Interviewer: What is the target?

Designer: Protein E6 from Dyoiotapapillomavirus 2, possibly just one domain of it.

Interviewer: And the site?

Designer: A largely hydrophobic surface of helices and strands, bordered by arginine-rich loops. The binder meets it with two helices and an acidic connecting loop. Every structure and outcome here is computed, and none is measured.

Interviewer: The target sequence is MAWRYEKLPCIFCKCPLNKVDAHYFHEGDYRCVKRENQWHAVCRPCILAVCKLERDLWEDLLRYSGDDVERISGRRLEDINVRCKICGGGVTDSEKQYNKLTKKPFYFYRRRWRTRCYDCKRAGNAGQ

The starting binder, our first parent, is QISPQTVKQILMALEAFLKGEDFEEAEEDEDAGGFSPEELAEFEKITKERLKAFIKKLKEKEKQ

Backbone model:
């Protein structure tokens, strides 16, 4: 239930999560972190900022095809949890398969696979 | 939208993450994507160098 994350402080900016923040934190299946004997979450603006910093740091370093992801992991793509590199949200099985078939890249950031979800495929890229 | 101070805090948290202080998902990286320990060590080495260079570049822009 997303409501249980409302008003928790963001670990980065310390602002309490509003309802929209709590929704995205819950939908992204993030875990709360206990720091200084207080539980923290992450607000949506900070999730987006972390995703951007990860792209800036690793943009072309750890870039793979969908076939590479399956070969390296030894698992089928539908069995691999993948986050959106833009918004941090979960990428659906149909989105993973679409990106594999259309040769869109996958990325390995901070020990987790990333690719672009449908909602974010137009962000900063007119060719998609 | 995000203040420069918040960006600094995020960058410092990412640096702490590379030193083994993680705020999320430690239990979910058991397979490490299927990469070997040697590959993961190489990734961390390159990542640390890029993070260091990015932080230095950001600090230089603040002085301008």
């Amino acid at each position: 239930m997303a409501w249980r994350y409302e008003k928790l402080p963001c670990i980065f900016c310390k602002c309490p999560l509003n309802k929209v923040d709590a929704h995205y934190f819950h939908e992204g299946d993030y875990r709360c972190v206990k720091r200084e004997n207080q539980w923290h979450a992450v607000c949506r603006p900070c999730i987006l900022a972390v995703c951007k910093l990860e792209r800036d740091l690793w943009e072309d370093l750890l870039r793979y095809s969908g076939d590479d992801v399956e070969r390296i992991s030894g698992r089928r793509l539908e069995d691999i949890n993948v986050r959106c590199k833009i918004c941090g949200g979960g990428v659906t099985d149909s989105e993973k398969q679409y990106n594999k078939l259309t040769k869109k890249p996958f990325y390995f950031y901070r020990r987790r696979w990333r690719t672009r979800c449908y909602d974010c495929k137009r962000a900063g890229n007119a060719g998609q | 939208q995000i203040s420069p101070q918040t960006v600094k805090q995020i960058l410092m948290a990412l640096e702490a993450f590379l030193k083994g202080e993680d705020f999320e998902e430690a239990e979910e990286d058991e397979d490490a994507g299927g990469f070997s320990p040697e590959e993961l060590a190489e990734f961390e080495k390159i990542t640390k160098e890029r993070l260091k260079a990015f932080i230095k570049k950001l600090k230089e822009k603040e002085k301008q």

The first round makes Ala13Val in the binder's first helix and Phe35Trp in its loop. Ala13 touches target Phe12, and Phe35 sits among target Tyr64, Ile72, Phe108 and Trp113. Which way does binding move?

Designer: Nowhere much, by prediction, so the parent stays. Valine also reaches target Val50, and tryptophan keeps the same neighbours, suggesting room for a larger ring.

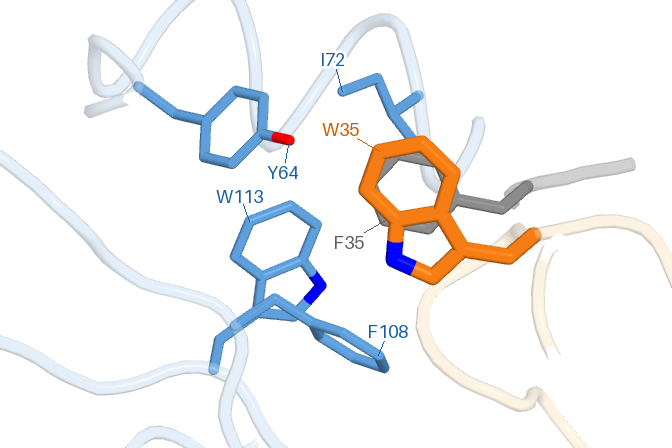
Phe35Trp among target Tyr64, Ile72, Phe108 and Trp113, with the old side chain gray, the new one orange and target residues blue. In every panel, a dashed line is a polar contact in that particular model; only those that persist from model to model count as bonds in the text.

Interviewer: Next are Leu11Lys, at a position with no lasting contact, and Phe43Tyr, where the second helix meets target Leu62 and Phe108. Worse or better?

Designer: Most likely neither; the parent stays. In the model, lysine makes no lasting contact either, while tyrosine keeps Leu62 and loses Phe108.

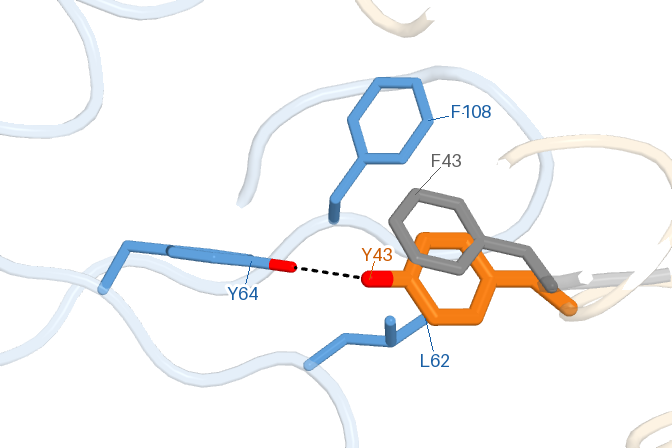
Phe43Tyr beside target Leu62, Tyr64 and Phe108.

Interviewer: Classify Phe35Tyr with Arg50Met. Phe35 occupies that aromatic cluster, and Arg50 hydrogen-bonds to the backbone of target Leu57.

Designer: Predicted affinity-reducing, and discarded. No reliable binding arrangement emerges. Burying a hydroxyl or losing the hydrogen bond could cost something, but the two aren't separable.

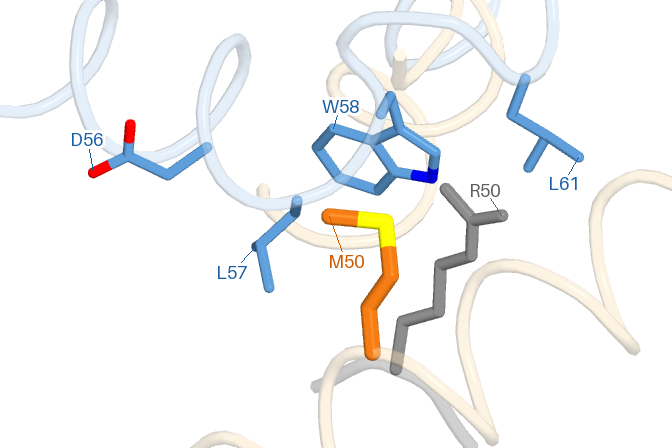
Arg50Met overlaid on the parent's pose, near target Leu57, Trp58 and Leu61.

Interviewer: Binder Asp29 and Glu44 both form salt bridges with target Arg111. What do Asp29Glu and Glu44Ala do?

Designer: They impair predicted binding and are dropped. The binder's placement becomes uncertain. Removing one acid and lengthening the other may disrupt the charge pairing.

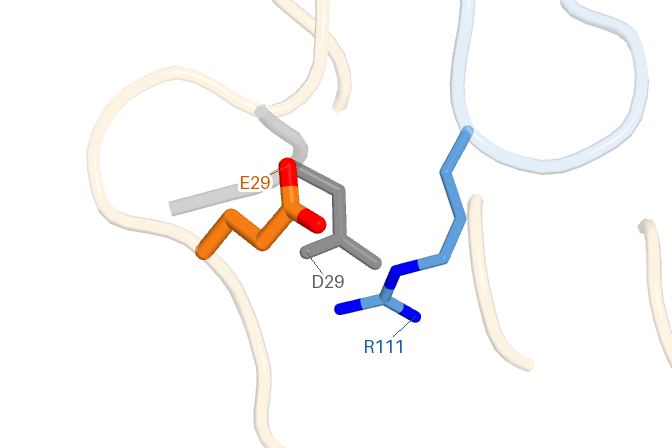
Asp29Glu overlaid on the parent's pose, beside target Arg111.

Interviewer: Ala13Ile and Ala16Phe: good idea or bad? Ala13 touches target Phe12, and Ala16 has no steady partner.

Designer: Good idea. Predicted affinity rises greatly, making this the parent. Ile13 reaches target Phe12, Ala49, Val50 and Leu53, and Phe16 also lies against Phe12. Together they probably cover hydrophobic surface that the alanines leave bare.

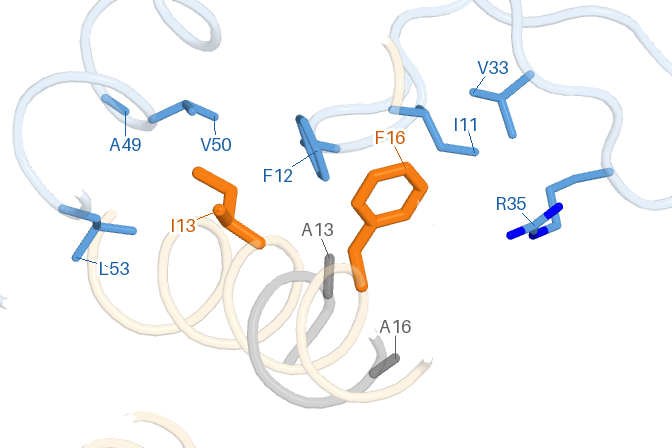
Ala13Ile and Ala16Phe near target Phe12, Ala49, Val50 and Leu53.

Interviewer: Now Phe16Leu, Glu21Gln and Gly34Met. On the target, Phe16 touches Phe12, Glu21 pairs with Arg35, and Gly34 grazes Ile72 and Ser73. Which way does binding go?

Designer: Sharply downward in the prediction, so we keep the parent. The complex can't be placed reliably. The lost ring, lost charge or added loop bulk could each be responsible.

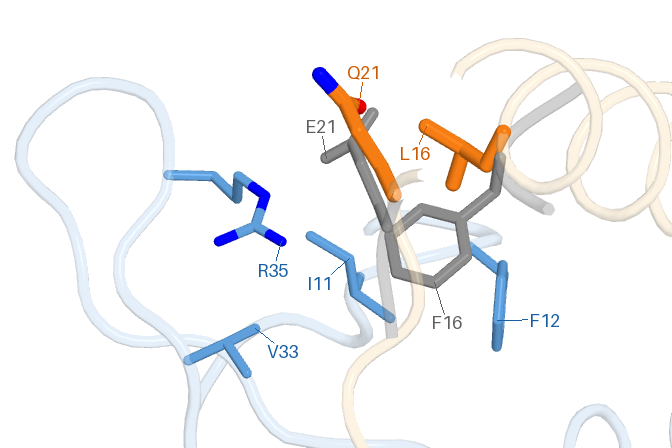
Phe16Leu and Glu21Gln near target Ile11, Phe12, Val33 and Arg35.

Interviewer: Are Leu14Met, Glu28Ala and Gly33Asn worse or better? Leu14 contacts target Leu53, Glu28 brushes target Arg111 and Arg112, and Gly33 skims the target's aromatic cluster.

Designer: Worse, most likely, and not kept. In the model, methionine retains Leu53, Ala28 loses touch and Asn33 remains marginal. The loop may miss its charge or flexibility, but the contacts don't settle it.

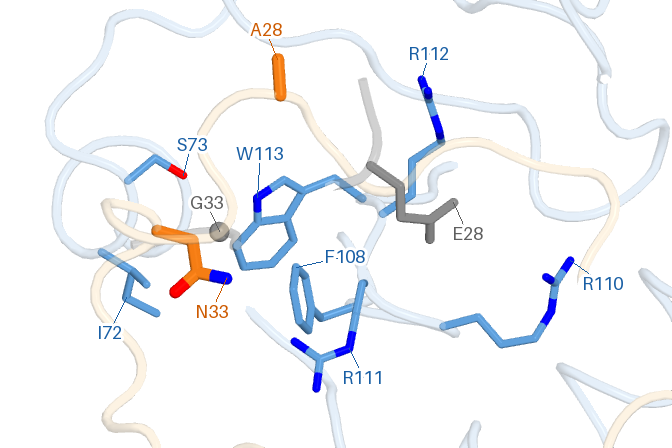
Gly33Asn and Glu28Ala near target Ile72, Phe108, Arg111 and Arg112.

Interviewer: Classify Ile13Phe alone. The isoleucine contacts target Phe12, Ala49, Val50 and Leu53.

Designer: Strongly affinity-reducing, by prediction, so isoleucine stays. The ring has the same neighbours, but binder Gln9 loses target Cys46, and binder Ile10 loses Leu53. Since alanine, valine and isoleucine all fit, the ring is probably too bulky and props the helix away.

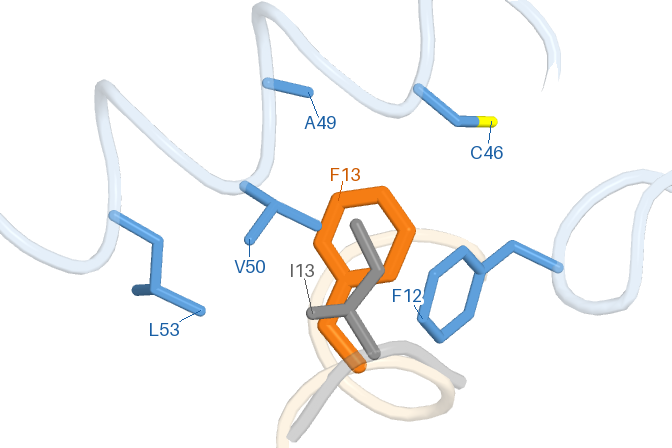
Ile13Phe among target Phe12, Cys46, Ala49, Val50 and Leu53.

Interviewer: Explain the effect of Met12Ala, Phe17Trp and Leu40Asn. On the target, Met12 touches Phe12, Phe17 touches Val50 and Arg110, and Leu40 touches Phe108.

Designer: They enhance predicted binding and give a new parent. Trp17 keeps its partners and adds target Leu53, Glu54 and Trp58. Ala12 still meets Phe12, while Asn40 makes only glancing contact. The broader ring is a plausible cause, though it isn't isolated.

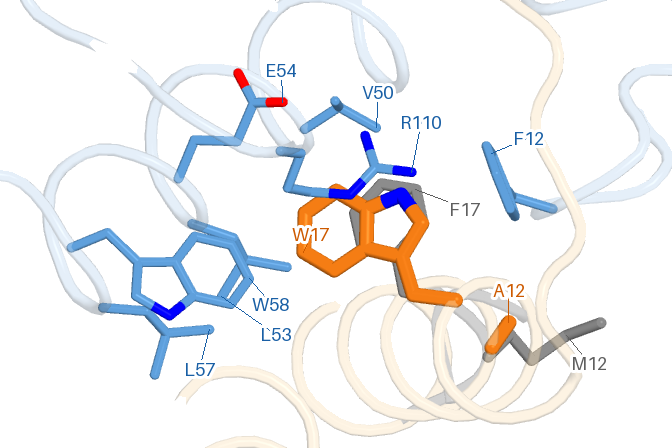
Phe17Trp and Met12Ala near target Phe12, Leu53, Glu54, Trp58 and Arg110.

Interviewer: Asp22Ser with Phe23Gln: good or bad? Loop residue Asp22 pairs with target Arg110. Phe23 nestles among target Phe12, Tyr30, Val42 and Val50, and its backbone bonds to target Arg31.

Designer: Bad; predicted binding drops, and the parent stays. Both replacements make only faint contact, and binder Glu24 loses target Tyr30. A polar amide probably can't replace a ring in that hydrophobic pocket.

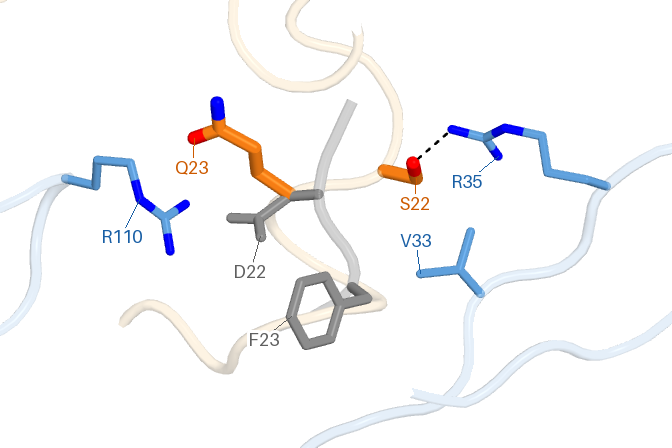
Phe23Gln and Asp22Ser near target Val33, Arg35 and Arg110, with the parent overlaid on the new pose.

Interviewer: Where do Ala26Leu and Arg50Leu move binding? Ala26 grazes target Arg112. Arg50 bonds to the target's Leu57 backbone, pairs with its Asp60 and leans on its Leu61.

Designer: It stays about flat in the prediction, and the parent stands. Leu26 meets target Arg111, while Leu50 gives up the polar links. Either those are dispensable or gains elsewhere offset them.

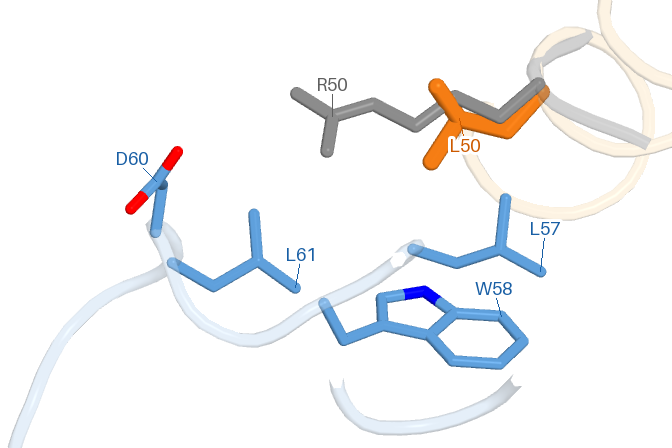
Arg50Leu near target Leu57, Trp58, Asp60 and Leu61.

Interviewer: Worse or better with Phe43Met and Thr47Leu? Phe43 rests on target Leu62 and Phe108, and Thr47 on target Trp58.

Designer: Most likely neither, so the parent is unchanged. The modelled methionine keeps both partners. Leu47 adds Leu62 and a backbone hydrogen bond to Trp58, yet these extra contacts bring no clear benefit.

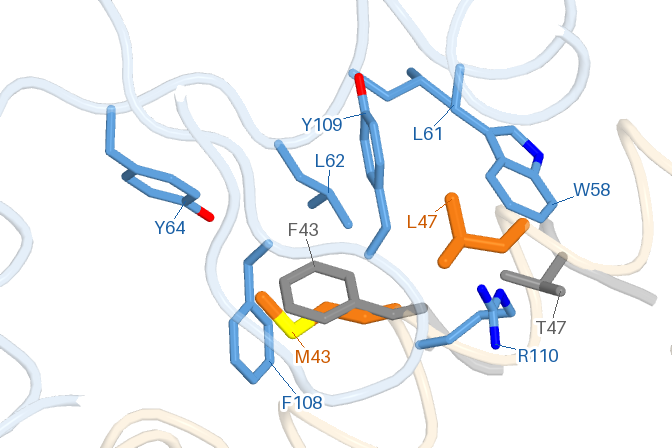
Phe43Met and Thr47Leu near target Trp58, Leu62 and Phe108.

Interviewer: Classify Phe23Glu, Glu30Asp and Leu51Asn. Phe23 fills its pocket, Glu30 brushes target Arg111, and Leu51 contacts target Trp58.

Designer: Predicted to be strongly affinity-reducing, and discarded. No dependable complex emerges. A charge in the hydrophobic pocket is a likely problem, though the other mutations may contribute.

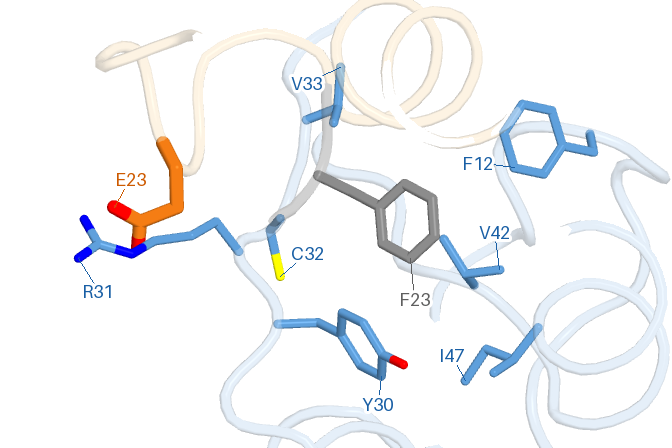
Phe23Glu overlaid on the parent's pose, near target Phe12, Tyr30 and Val42.

Interviewer: What does Trp17Asp do alone? The tryptophan spans target Val50, Leu53, Glu54, Trp58 and Arg110.

Designer: It severely impairs predicted binding, so tryptophan stays. Aspartate holds none of those contacts. It is presumably too short and polar for a surface that suits aromatic rings, and Glu54 may repel it.

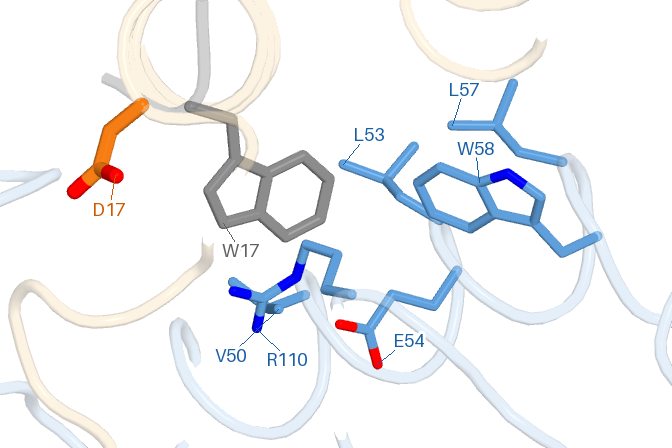
Trp17Asp near target Val50, Leu53, Glu54, Trp58 and Arg110.

Interviewer: Phe23Glu with Glu44Asp and Phe54Leu: good or bad? Phe23 is in its pocket, Glu44 now only grazes target Arg111, and Phe54 covers target Leu53 and Leu57.

Designer: Bad; predicted binding falls, and we keep the parent. Glu23 finds no steady partner and Leu54 hardly reaches the leucines. New salt bridges, including Asp44 to Arg111, apparently can't make up for the lost packing.

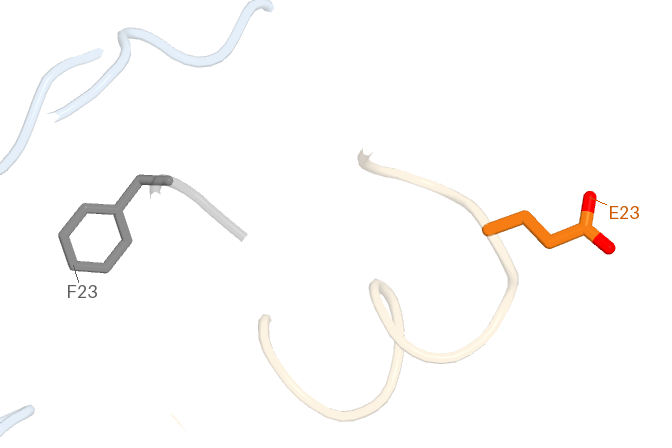
Phe23Glu, with the parent overlaid on the new pose and no target residue close enough to draw.

Interviewer: Which way with Phe43Leu alone, at the contact with target Leu62 and Phe108?

Designer: Nowhere much, by prediction; the parent stays. Leucine keeps Phe108 and loses Leu62. With tyrosine and methionine also tolerated, this position seems not to need a particular shape.

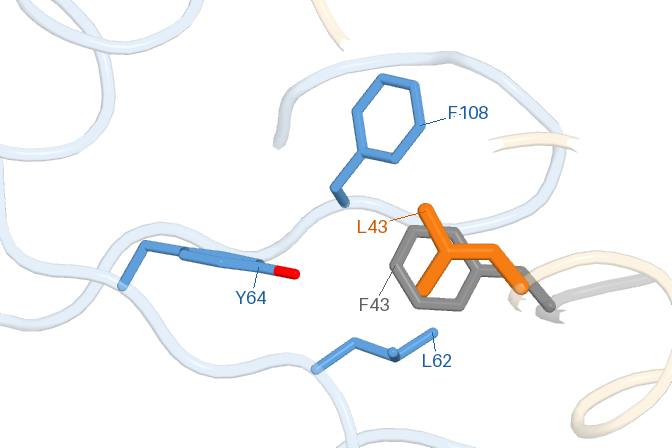
Phe43Leu beside target Leu62, Tyr64 and Phe108.

Interviewer: Binder Leu58, in the second helix, has no lasting target contact. Is Leu58Met worse or better?

Designer: Better, most likely, and it becomes the parent. Methionine makes no steady contact in the model either. Elsewhere, the binder's Gly33 and Thr47 backbones gain hydrogen bonds to target Trp113 and Trp58, respectively. Both also appear in neutral variants, so the contacts don't explain the gain.

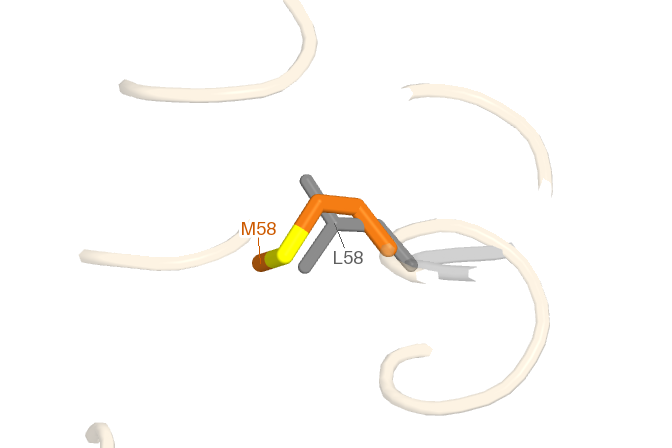
Leu58Met, with no target residue close enough to draw.

Interviewer: Classify Asp22Ile with Glu30Leu. Asp22 pairs with target Arg110, and Glu30 brushes target Arg111.

Designer: Predicted affinity-enhancing, and carried forward. Ile22 loses the salt bridge, but Leu30 lies against Arg111 and bonds to it through the backbone. Salt bridges to target Arg83 and Arg112 pass from binder Glu24 to Glu25. The loop may sit better, with leucine covering the arginine's nonpolar stem, though neither mutation is isolated.

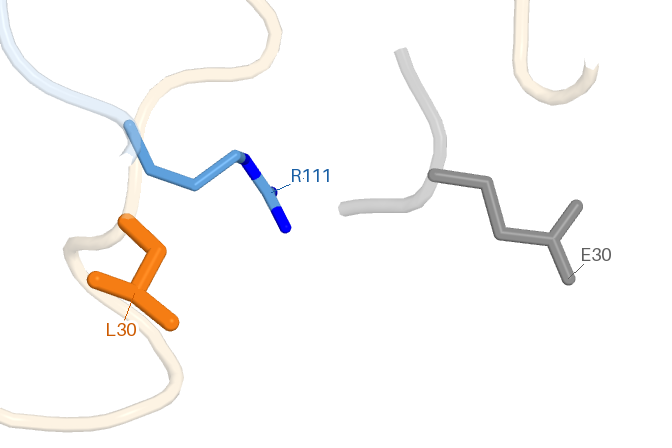
Glu30Leu beside target Arg111, with the parent overlaid on the new pose.

Interviewer: What do Glu25Asn and Arg50Tyr do? Glu25 pairs with target Arg83 and Arg112, while Arg50 engages target Leu57, Trp58, Asp60 and Leu61.

Designer: They greatly impair predicted binding and are dropped. Asn25 loses both salt bridges, and Tyr50 keeps only Leu61. Because an earlier variant tolerates leucine at 50, I suspect the lost acid or tyrosine's bulk more than the missing arginine.

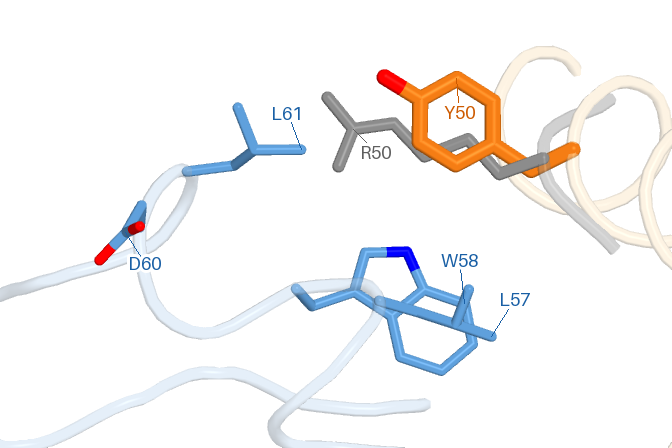
Arg50Tyr near target Leu57, Trp58, Asp60 and Leu61.

Interviewer: Which design is best overall?

Designer: The parent formed by Asp22Ile and Glu30Leu, which also carries Met12Ala, Ala13Ile, Ala16Phe, Phe17Trp, Leu40Asn and Leu58Met. It is predicted to bind far better than the start, with a confidently modelled interface. Its sequence is QISPQTVKQILAILEFWLKGEIFEEAEEDLDAGGFSPEENAEFEKITKERLKAFIKKMKEKEKQ

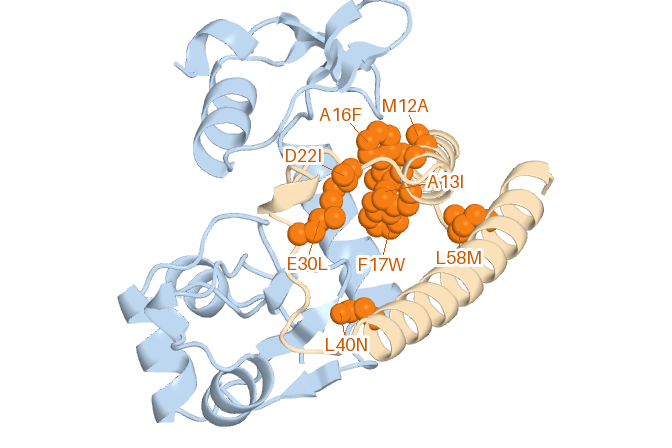
The final complex, with the target pale blue, the binder pale orange and side chains that differ from the start as orange spheres.

Interviewer: What does this target want from a binder?

Designer: The predictions favor hydrophobic coverage around target Phe12, Val50 and Leu53: a medium, branched side chain at binder position 13, a broad aromatic at 17 and, on less direct evidence, phenylalanines at 16 and 23. They also support a ring at 35 in the target's aromatic cluster, while 43 accepts varied hydrophobic side chains.

In the loop, they favor acids that pair with target arginines, such as Glu21 and Glu25, alongside Ile22 and Leu30, although that evidence comes from combined mutations. They argue against a bulky ring at 13, aspartate at 17, polar or charged residues at 23, and trading hydrophobic packing for salt bridges.